# Fitting a nanobody to the charged and greasy face of Bll1572

Hydrophobic side chains gain from being covered, while charged ones resist losing water unless a partner compensates. This site on the bacterial protein Bll1572 mixes the two: its helices and loops set leucines and aromatic rings among glutamates, lysines and an arginine. A nanobody has to accommodate both with the same few binding loops, the CDRs.

Target sequence: MITREELYELVWSAPMIKVAEKFDVSGSYLARVCTALRVPRPERGYWAKLAVGKAPKRPALPEPQPGDPIVWSRTDEL

Starting nanobody: EVQLVESGGGLVQTGDSLRLSCAASGSTSGIYQMAWFRQAPGKQRELVARVVVYLPPEYADFAKVRFTISRDTAKQTVYLQMSSLRPEDTAVYYCAVLKRSRYYWGQGTQVTVSS

Co-folded model of the target and the binder:
Amino acid sequence: MITREELYELVWSAPMIKVAEKFDVSGSYLARVCTALRVPRPERGYWAKLAVGKAPKRPALPEPQPGDPIVWSRTDEL
Amino acid sequence: EVQLVESGGGLVQTGDSLRLSCAASGSTSGIYQMAWFRQAPGKQRELVARVVVYLPPEYADFAKVRFTISRDTAKQTVYLQMSSLRPEDTAVYYCAVLKRSRYYWGQGTQVTVSS
């Protein structure tokens, strides 16, 4: 189980494929999890830009709306 | 602000081992990634290894077998154990932390491997 805040920090700290491997899901599935939790994620090319100091500013984590999921587990349905 | 101090570099011979250390101080809360990069003369800085909270370590191809990154969260310190060193490992090694889409860098520590 992981919170919105933890997922946000992870996806901005490591490539999506590496985070997805941790949870034994595909990168595309993890992208759907981020969408469902309203967690912004890096666009393609972010990690290359970060390596040379040209990465865009990461978006803020939006406030959850009433009824929004705030945790996720691999066993949850999307 | 976060400040990084590397240590452990030096001049060694081919086949030797070295252990680099990097201590982070200052505003260290919320740091998920710590990493080692290196830069040889005339080359671009390249990732050696990184460690991210909850994730297994990640290594560049040249480092996968010979280097081990580890982290002491209580001391906010990251280590790089380098084994079977080769002359092509000669570089300045930089500790880095990732905070808010920006790497913060240490001063670097020189590693020189003679043949």

Every structure and binding effect described here is predicted by computer, not measured. Numbering runs sequentially along each chain, without an antibody scheme. Mutations always belong to the nanobody, and each variant is built on and compared with the reference, the best design so far.

At the start, CDR1 lies by target E9, L10 and S13. CDR2 spans target residues from E6 to K22, and CDR3 meets target Y46 and L50.

## Variant 1

With Q33N, L98I and R100D, the design outperforms the start in silico. The shorter N33 keeps the hydrogen bond to the target's S13 backbone, and I98 still rests on target L50. R100 only grazed target R58, and D100 has no lasting contact, though the swap may ease repulsion between positive charges.

Elsewhere, nanobody S101 gains a hydrogen bond to the target's P56 backbone, while Y32 leaves target L10 and L55 leaves target V19. No single mutation can take the credit, and all three enter the reference.

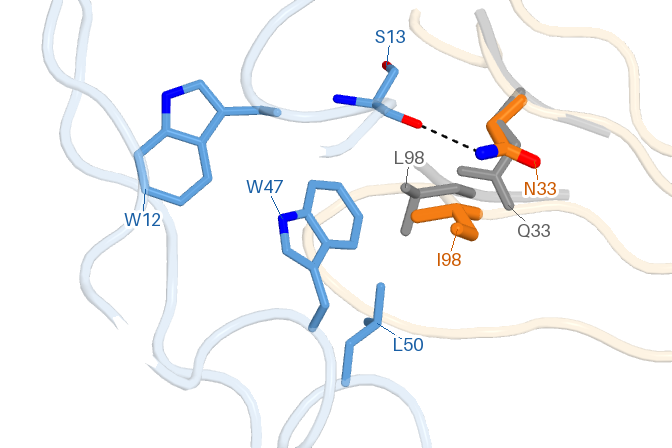
L98I and Q33N near target W12, S13, W47 and L50, with old side chains gray, new ones orange and target residues blue. Only one of the repeated predictions is pictured each time, with dashes for its possible hydrogen bonds; a bond that most other predictions lack is treated as absent in the text.

## Variant 2

Y32P, V53A and R102N underperform by a wide margin in silico. Y32 lay against target E9, while V53 and R102 were peripheral. Proline removes the ring and constrains the backbone, possibly distorting CDR1. The complex cannot be modelled with confidence, so the new contacts are unknown, as they are whenever this happens.

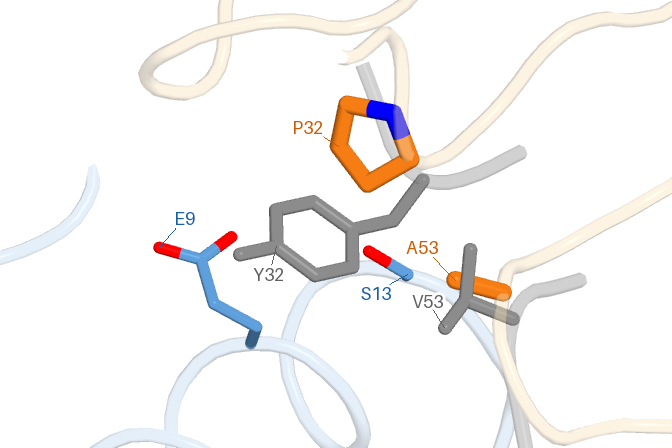
Y32P and V53A beside target E9 and S13.

## Variant 3

Combining L55E, E58D and Y103I underperforms severely in silico and leaves the pose uncertain. L55 covered target L10 and K22, and Y103 covered target L50 and A51; E58 hardly reached target K18. Glutamate might suit a lysine, but burying its charge against leucine is probably costly.

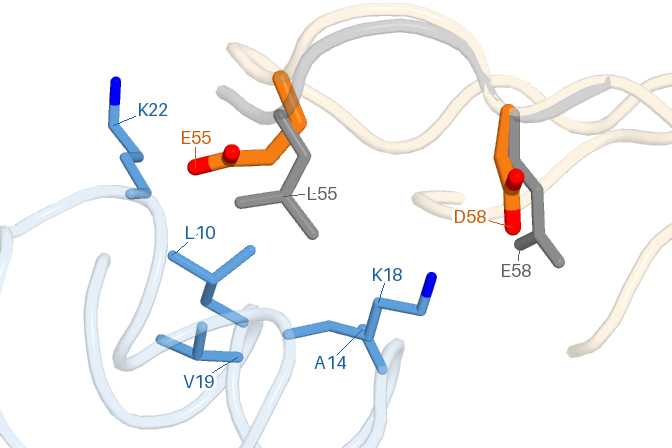
L55E and E58D, overlaid on the reference pose, near target L10, K18 and K22.

## Variant 4

Y54L, S101V and Y103D also fall far short in silico, with no reliable pose. Y54 lay on target E6 and L10. Valine cannot reproduce the S101 hydroxyl's hydrogen bond to target Y46, and D103 offers a charge where target L50 and A51 had an aromatic cover.

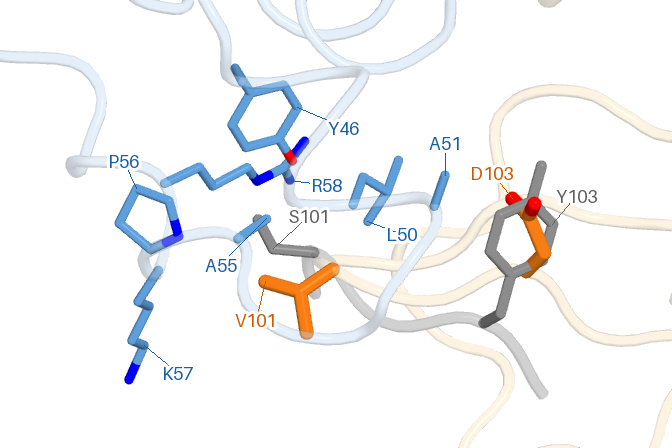
S101V and Y103D with target Y46, L50, A51 and P56.

## Variant 5

The pair Y32H and S101R underperforms heavily in silico, and its placement is unresolved. Histidine shrinks the ring facing target E9. Arginine replaces a compact partner of target Y46 and P56 with a long cation, which target K57 and R58 may repel.

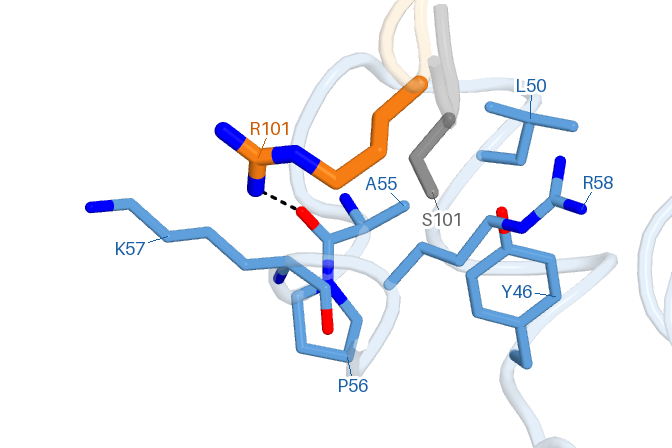
S101R near target Y46, P56, K57 and R58.

## Variant 6

N33R, S101D and Y103A together underperform sharply in silico, without a dependable binding mode. Aspartate could complement the target's basic loop. However, arginine may be too long for N33's bond to the target's S13 backbone, and alanine removes the ring over target L50 and A51.

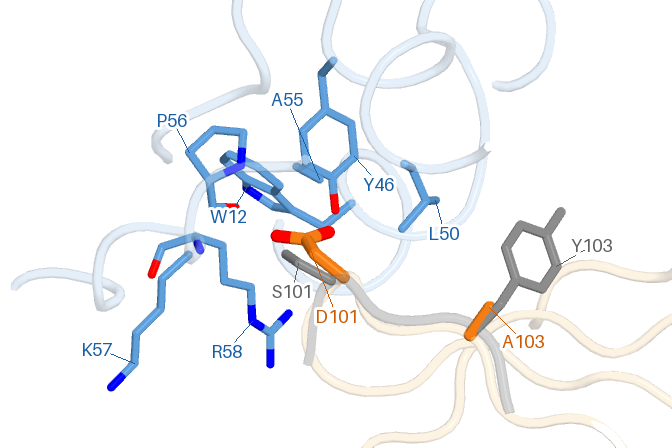
S101D and Y103A, overlaid on the reference pose, near target Y46, L50 and R58.

## Variant 7

Y32F, Y54F and L55E rank far below the reference in silico, and no clear complex emerges. The rings facing target E9 and E6 survive but lose their hydroxyls. L55E again brings charge to target L10, so the hydroxyls' importance stays unsettled.

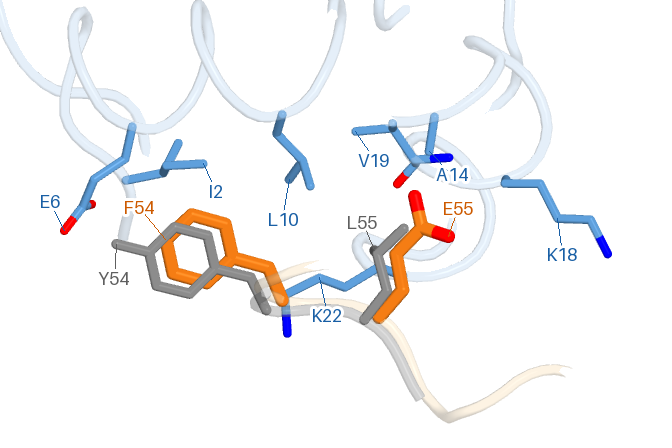
Y54F and L55E, overlaid on the reference pose, by target E6, L10 and K22.

## Variant 8

With Y32G, S101T and R102Y, the design greatly underperforms in silico and lacks a trustworthy pose. Glycine strips away the side chain that met target E9. Threonine keeps a hydroxyl for target Y46, although its methyl could crowd the spot, and tyrosine adds a ring at the interface's edge.

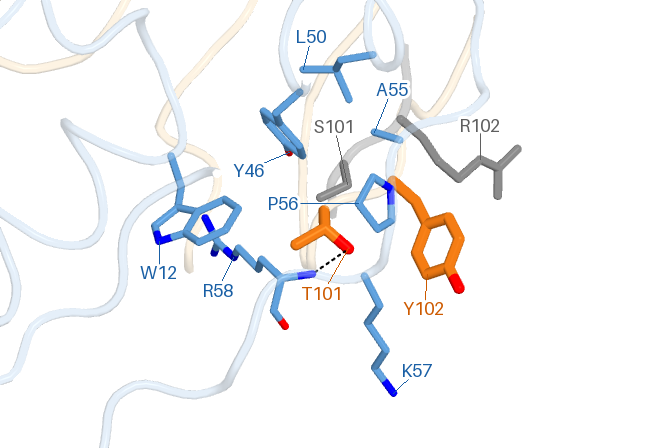
S101T and R102Y near target Y46, L50 and P56.

## Variant 9

Y32L plus E58T underperforms steeply in silico, with the docking in doubt. E58 made only a glancing contact with target K18, so suspicion falls on losing the flat ring against target E9. A weakened charge attraction to K18 could also contribute.

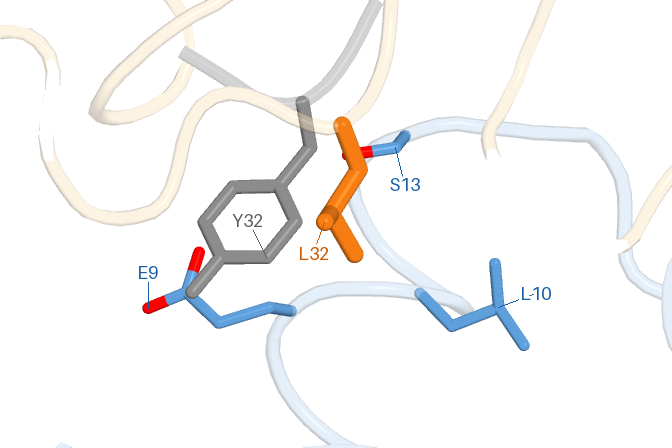
Y32L beside target E9, L10 and S13.

## Variant 10

Y32E, L55G and R102Y trail the reference by far in silico, yielding no credible arrangement. E32 would put acid beside the acidic target E9, and G55 has no side chain to cover target L10 or K22.

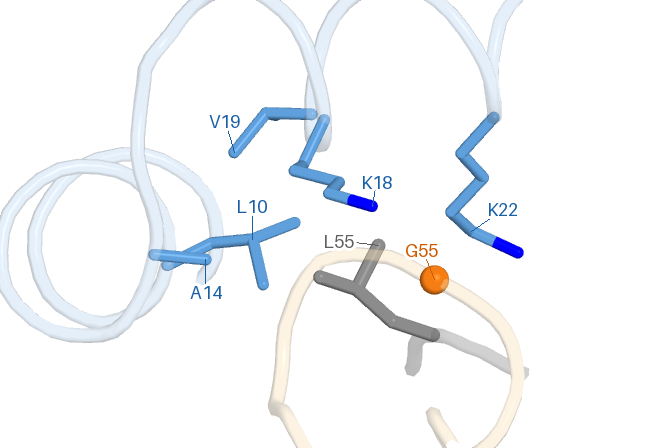
L55G, overlaid on the reference pose, near target L10, V19 and K22.

## Variant 11

Pairing L55E with S101G underperforms drastically in silico, and the pose is again unreliable. Both ends of the interface plausibly suffer: CDR2 loses its hydrophobic partner for target L10, and CDR3 loses the hydroxyl facing target Y46.

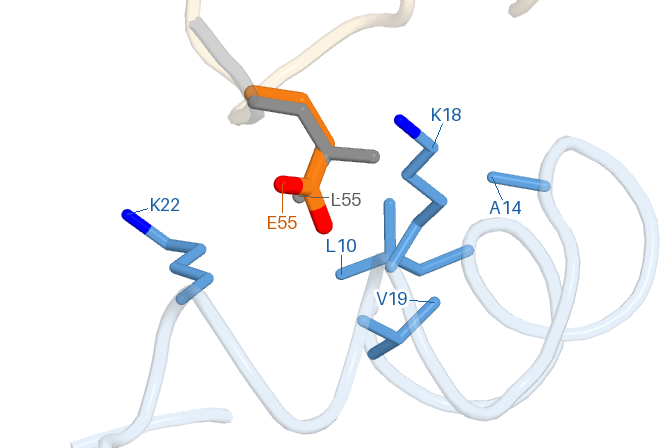
L55E, overlaid on the reference pose, by target L10, K18 and K22.

## Variant 12

Y32H and L55Q underperform considerably in silico, giving no firm placement. Glutamine is neutral, which hints that target L10 needs a nonpolar partner and not merely an uncharged one. The smaller ring at target E9 could equally be responsible.

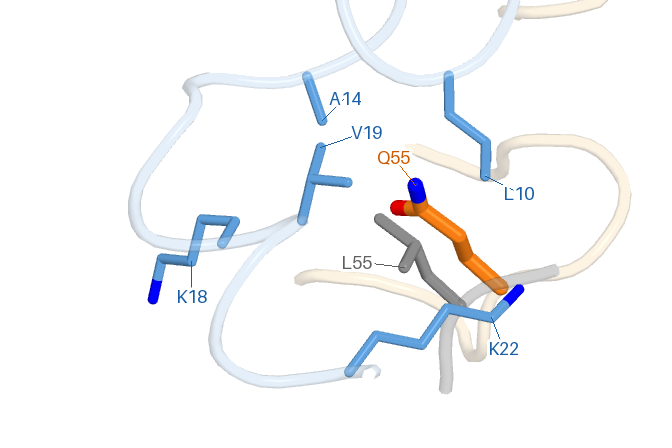
L55Q among target L10, V19 and K22.

## Variant 13

For N33W with I98V, the result in silico is a large drop and an uncertain complex. A bulky indole replaces the small amide bonded to the target's S13 backbone, while valine shortens the reach toward target L50. Crowding at one spot and a gap at the other are both plausible.

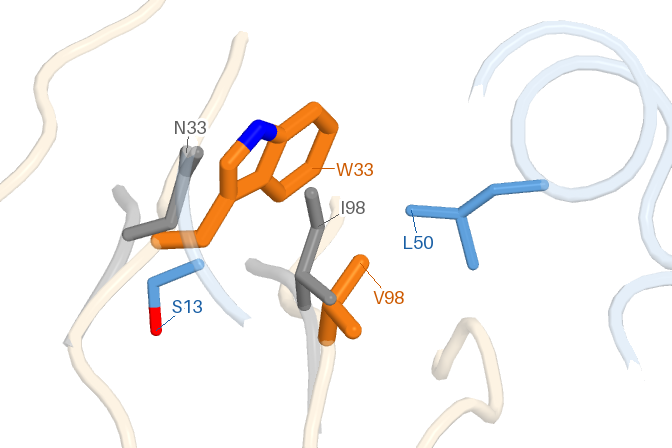
I98V and N33W with target S13 and L50.

## Variant 14

Y32D, N33W and L55K underperform dramatically in silico, with no settled pose. The mutations aim like charges at each other twice: D32 toward target E9 and K55 toward target K22. The bulky W33 also returns beside target S13.

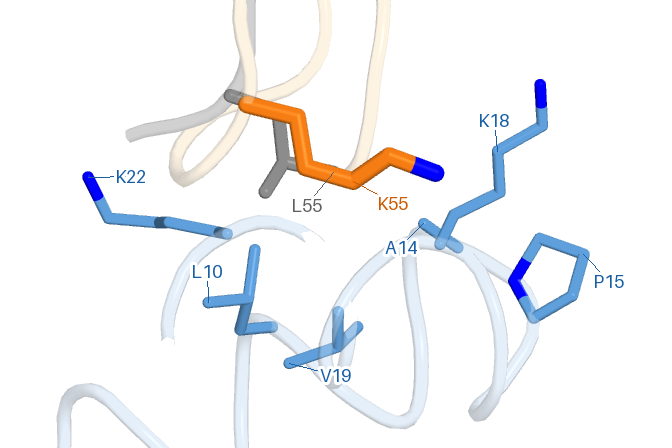
L55K, overlaid on the reference pose, near target L10, K18 and K22.

## Variant 15

V53K with L55V lands far behind in silico and cannot be placed confidently. Valine stays hydrophobic but may be too short to bridge target L10 and K22. Lysine adds charge where V53 just brushed target L10.

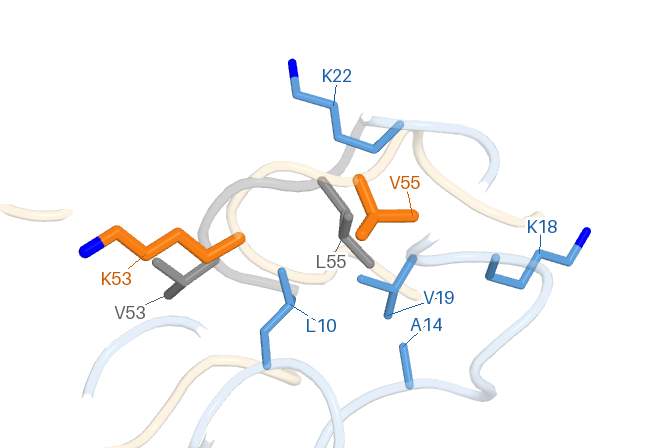
L55V and V53K near target L10, V19 and K22.

## Variant 16

Y32W and S101D outperform the reference by a wide margin in silico. Where Y32 met only target E9, the broader W32 spreads across target E6, E9 and L10, although nanobody Y54 gives up its own contact with L10.

D101 keeps the hydrogen bond and packing with target Y46 and now nestles against target P56, K57 and R58. The backbone hydrogen bond moves from P56 to R58, and the carboxylate forms a salt bridge with that arginine. Both mutations are carried forward, their separate shares unknown. S101D also appeared in variant 6, which suggests that its companions there caused the drop, or that it needs W32.

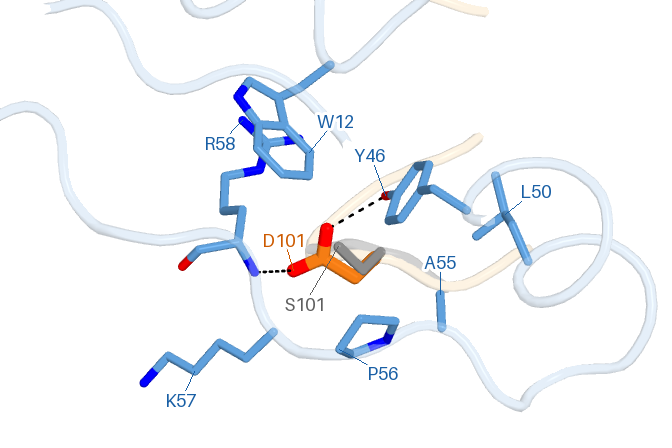
S101D with target Y46, P56, K57 and R58.

## Variant 17

V52I, D101L and Y103F underperform the new reference severely in silico, leaving no convincing pose. The changes to V52, on target S13 and A14, and Y103, on target L50 and A51, are conservative. Leucine cannot form D101's salt bridge or side-chain hydrogen bonds, making it the likeliest cause.

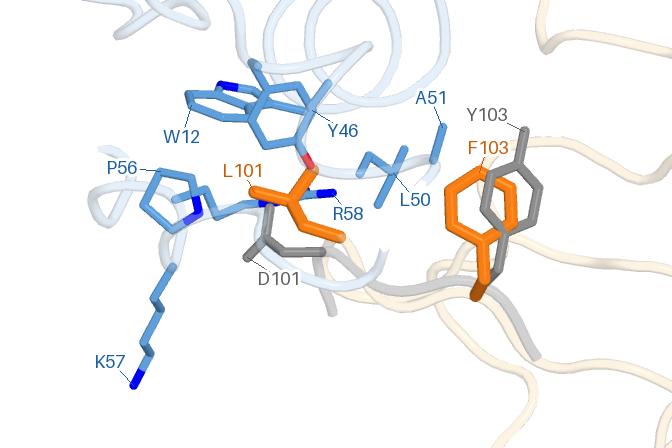
D101L and Y103F, overlaid on the reference pose, near target Y46, L50 and R58.

## Variant 18

Y54I, L55I and I98P bring a steep fall in silico, with the binding mode undetermined. I54 cannot replace tyrosine's hydrogen bond to target E6, and I55 reshapes the contact with target L10 and K22. Proline may disturb the CDR3 backbone near target L50.

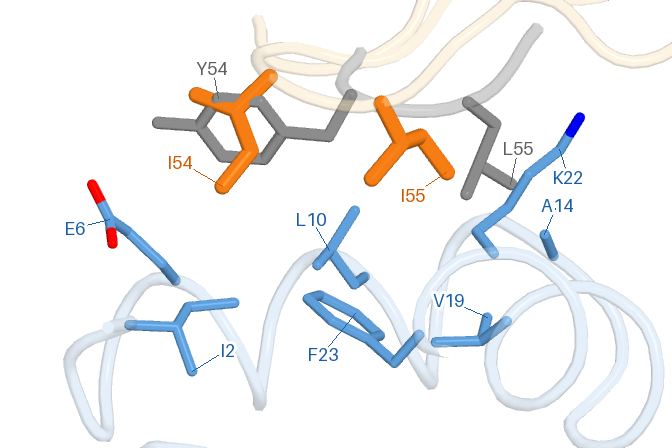
L55I and Y54I by target E6, L10 and K22.

## Variant 19

W32Y, P57E and I98L underperform substantially in silico. Y32 retreats to target E9 alone, and nanobody Y54 regains target L10. L98 reaches target S13 and W47 as well as L50, while Y103 loses target A51. Position 57 has no persistent contact before or after.

Since D101 remains, the drop suggests that W32 matters, though the other mutations may share the blame. The wider reach of L98 does not save the design.

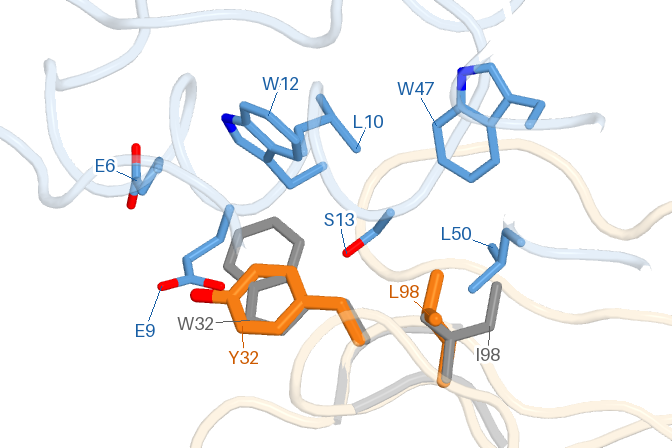
W32Y and I98L near target E6, E9, L10, W47 and L50.

## What the target wants

The best design is variant 16, which carries Y32W, Q33N, L98I, R100D and S101D. It far outperforms the start in silico and has a confidently predicted interface.

Final nanobody: EVQLVESGGGLVQTGDSLRLSCAASGSTSGIWNMAWFRQAPGKQRELVARVVVYLPPEYADFAKVRFTISRDTAKQTVYLQMSSLRPEDTAVYYCAVIKDDRYYWGQGTQVTVSS

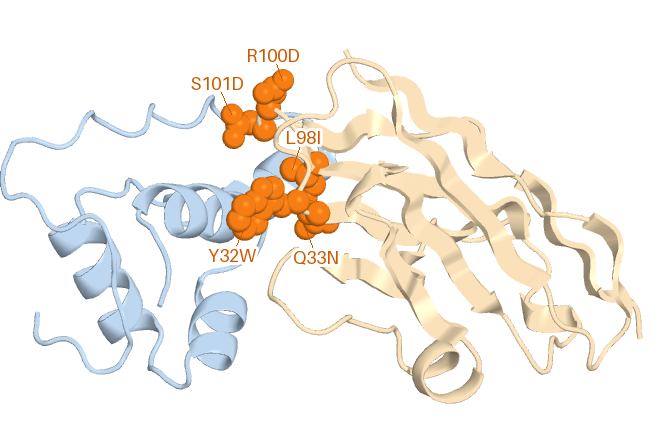
The final complex, with the target pale blue, the nanobody pale orange and side chains changed from the start as orange spheres.

The predictions favor a broad aromatic at nanobody position 32, covering target E6, E9 and L10, and a short acid at 101, pairing with target Y46 and R58. Between them, a compact amide at 33 bonds to the target's S13 backbone.

In CDR2, they favor keeping V52 on target S13 and A14, Y54 hydrogen-bonded to target E6 and through its backbone to K22, and leucine at 55 across target L10 and K22. In CDR3, I98 and Y103 supply nonpolar cover for target L50.

The models argue against small or acidic residues at 32, bulk at 33, positive or nonpolar side chains at 101, and replacing Y54, L55 or Y103. These warnings all come from combined mutations, so each is an inference about predicted binding.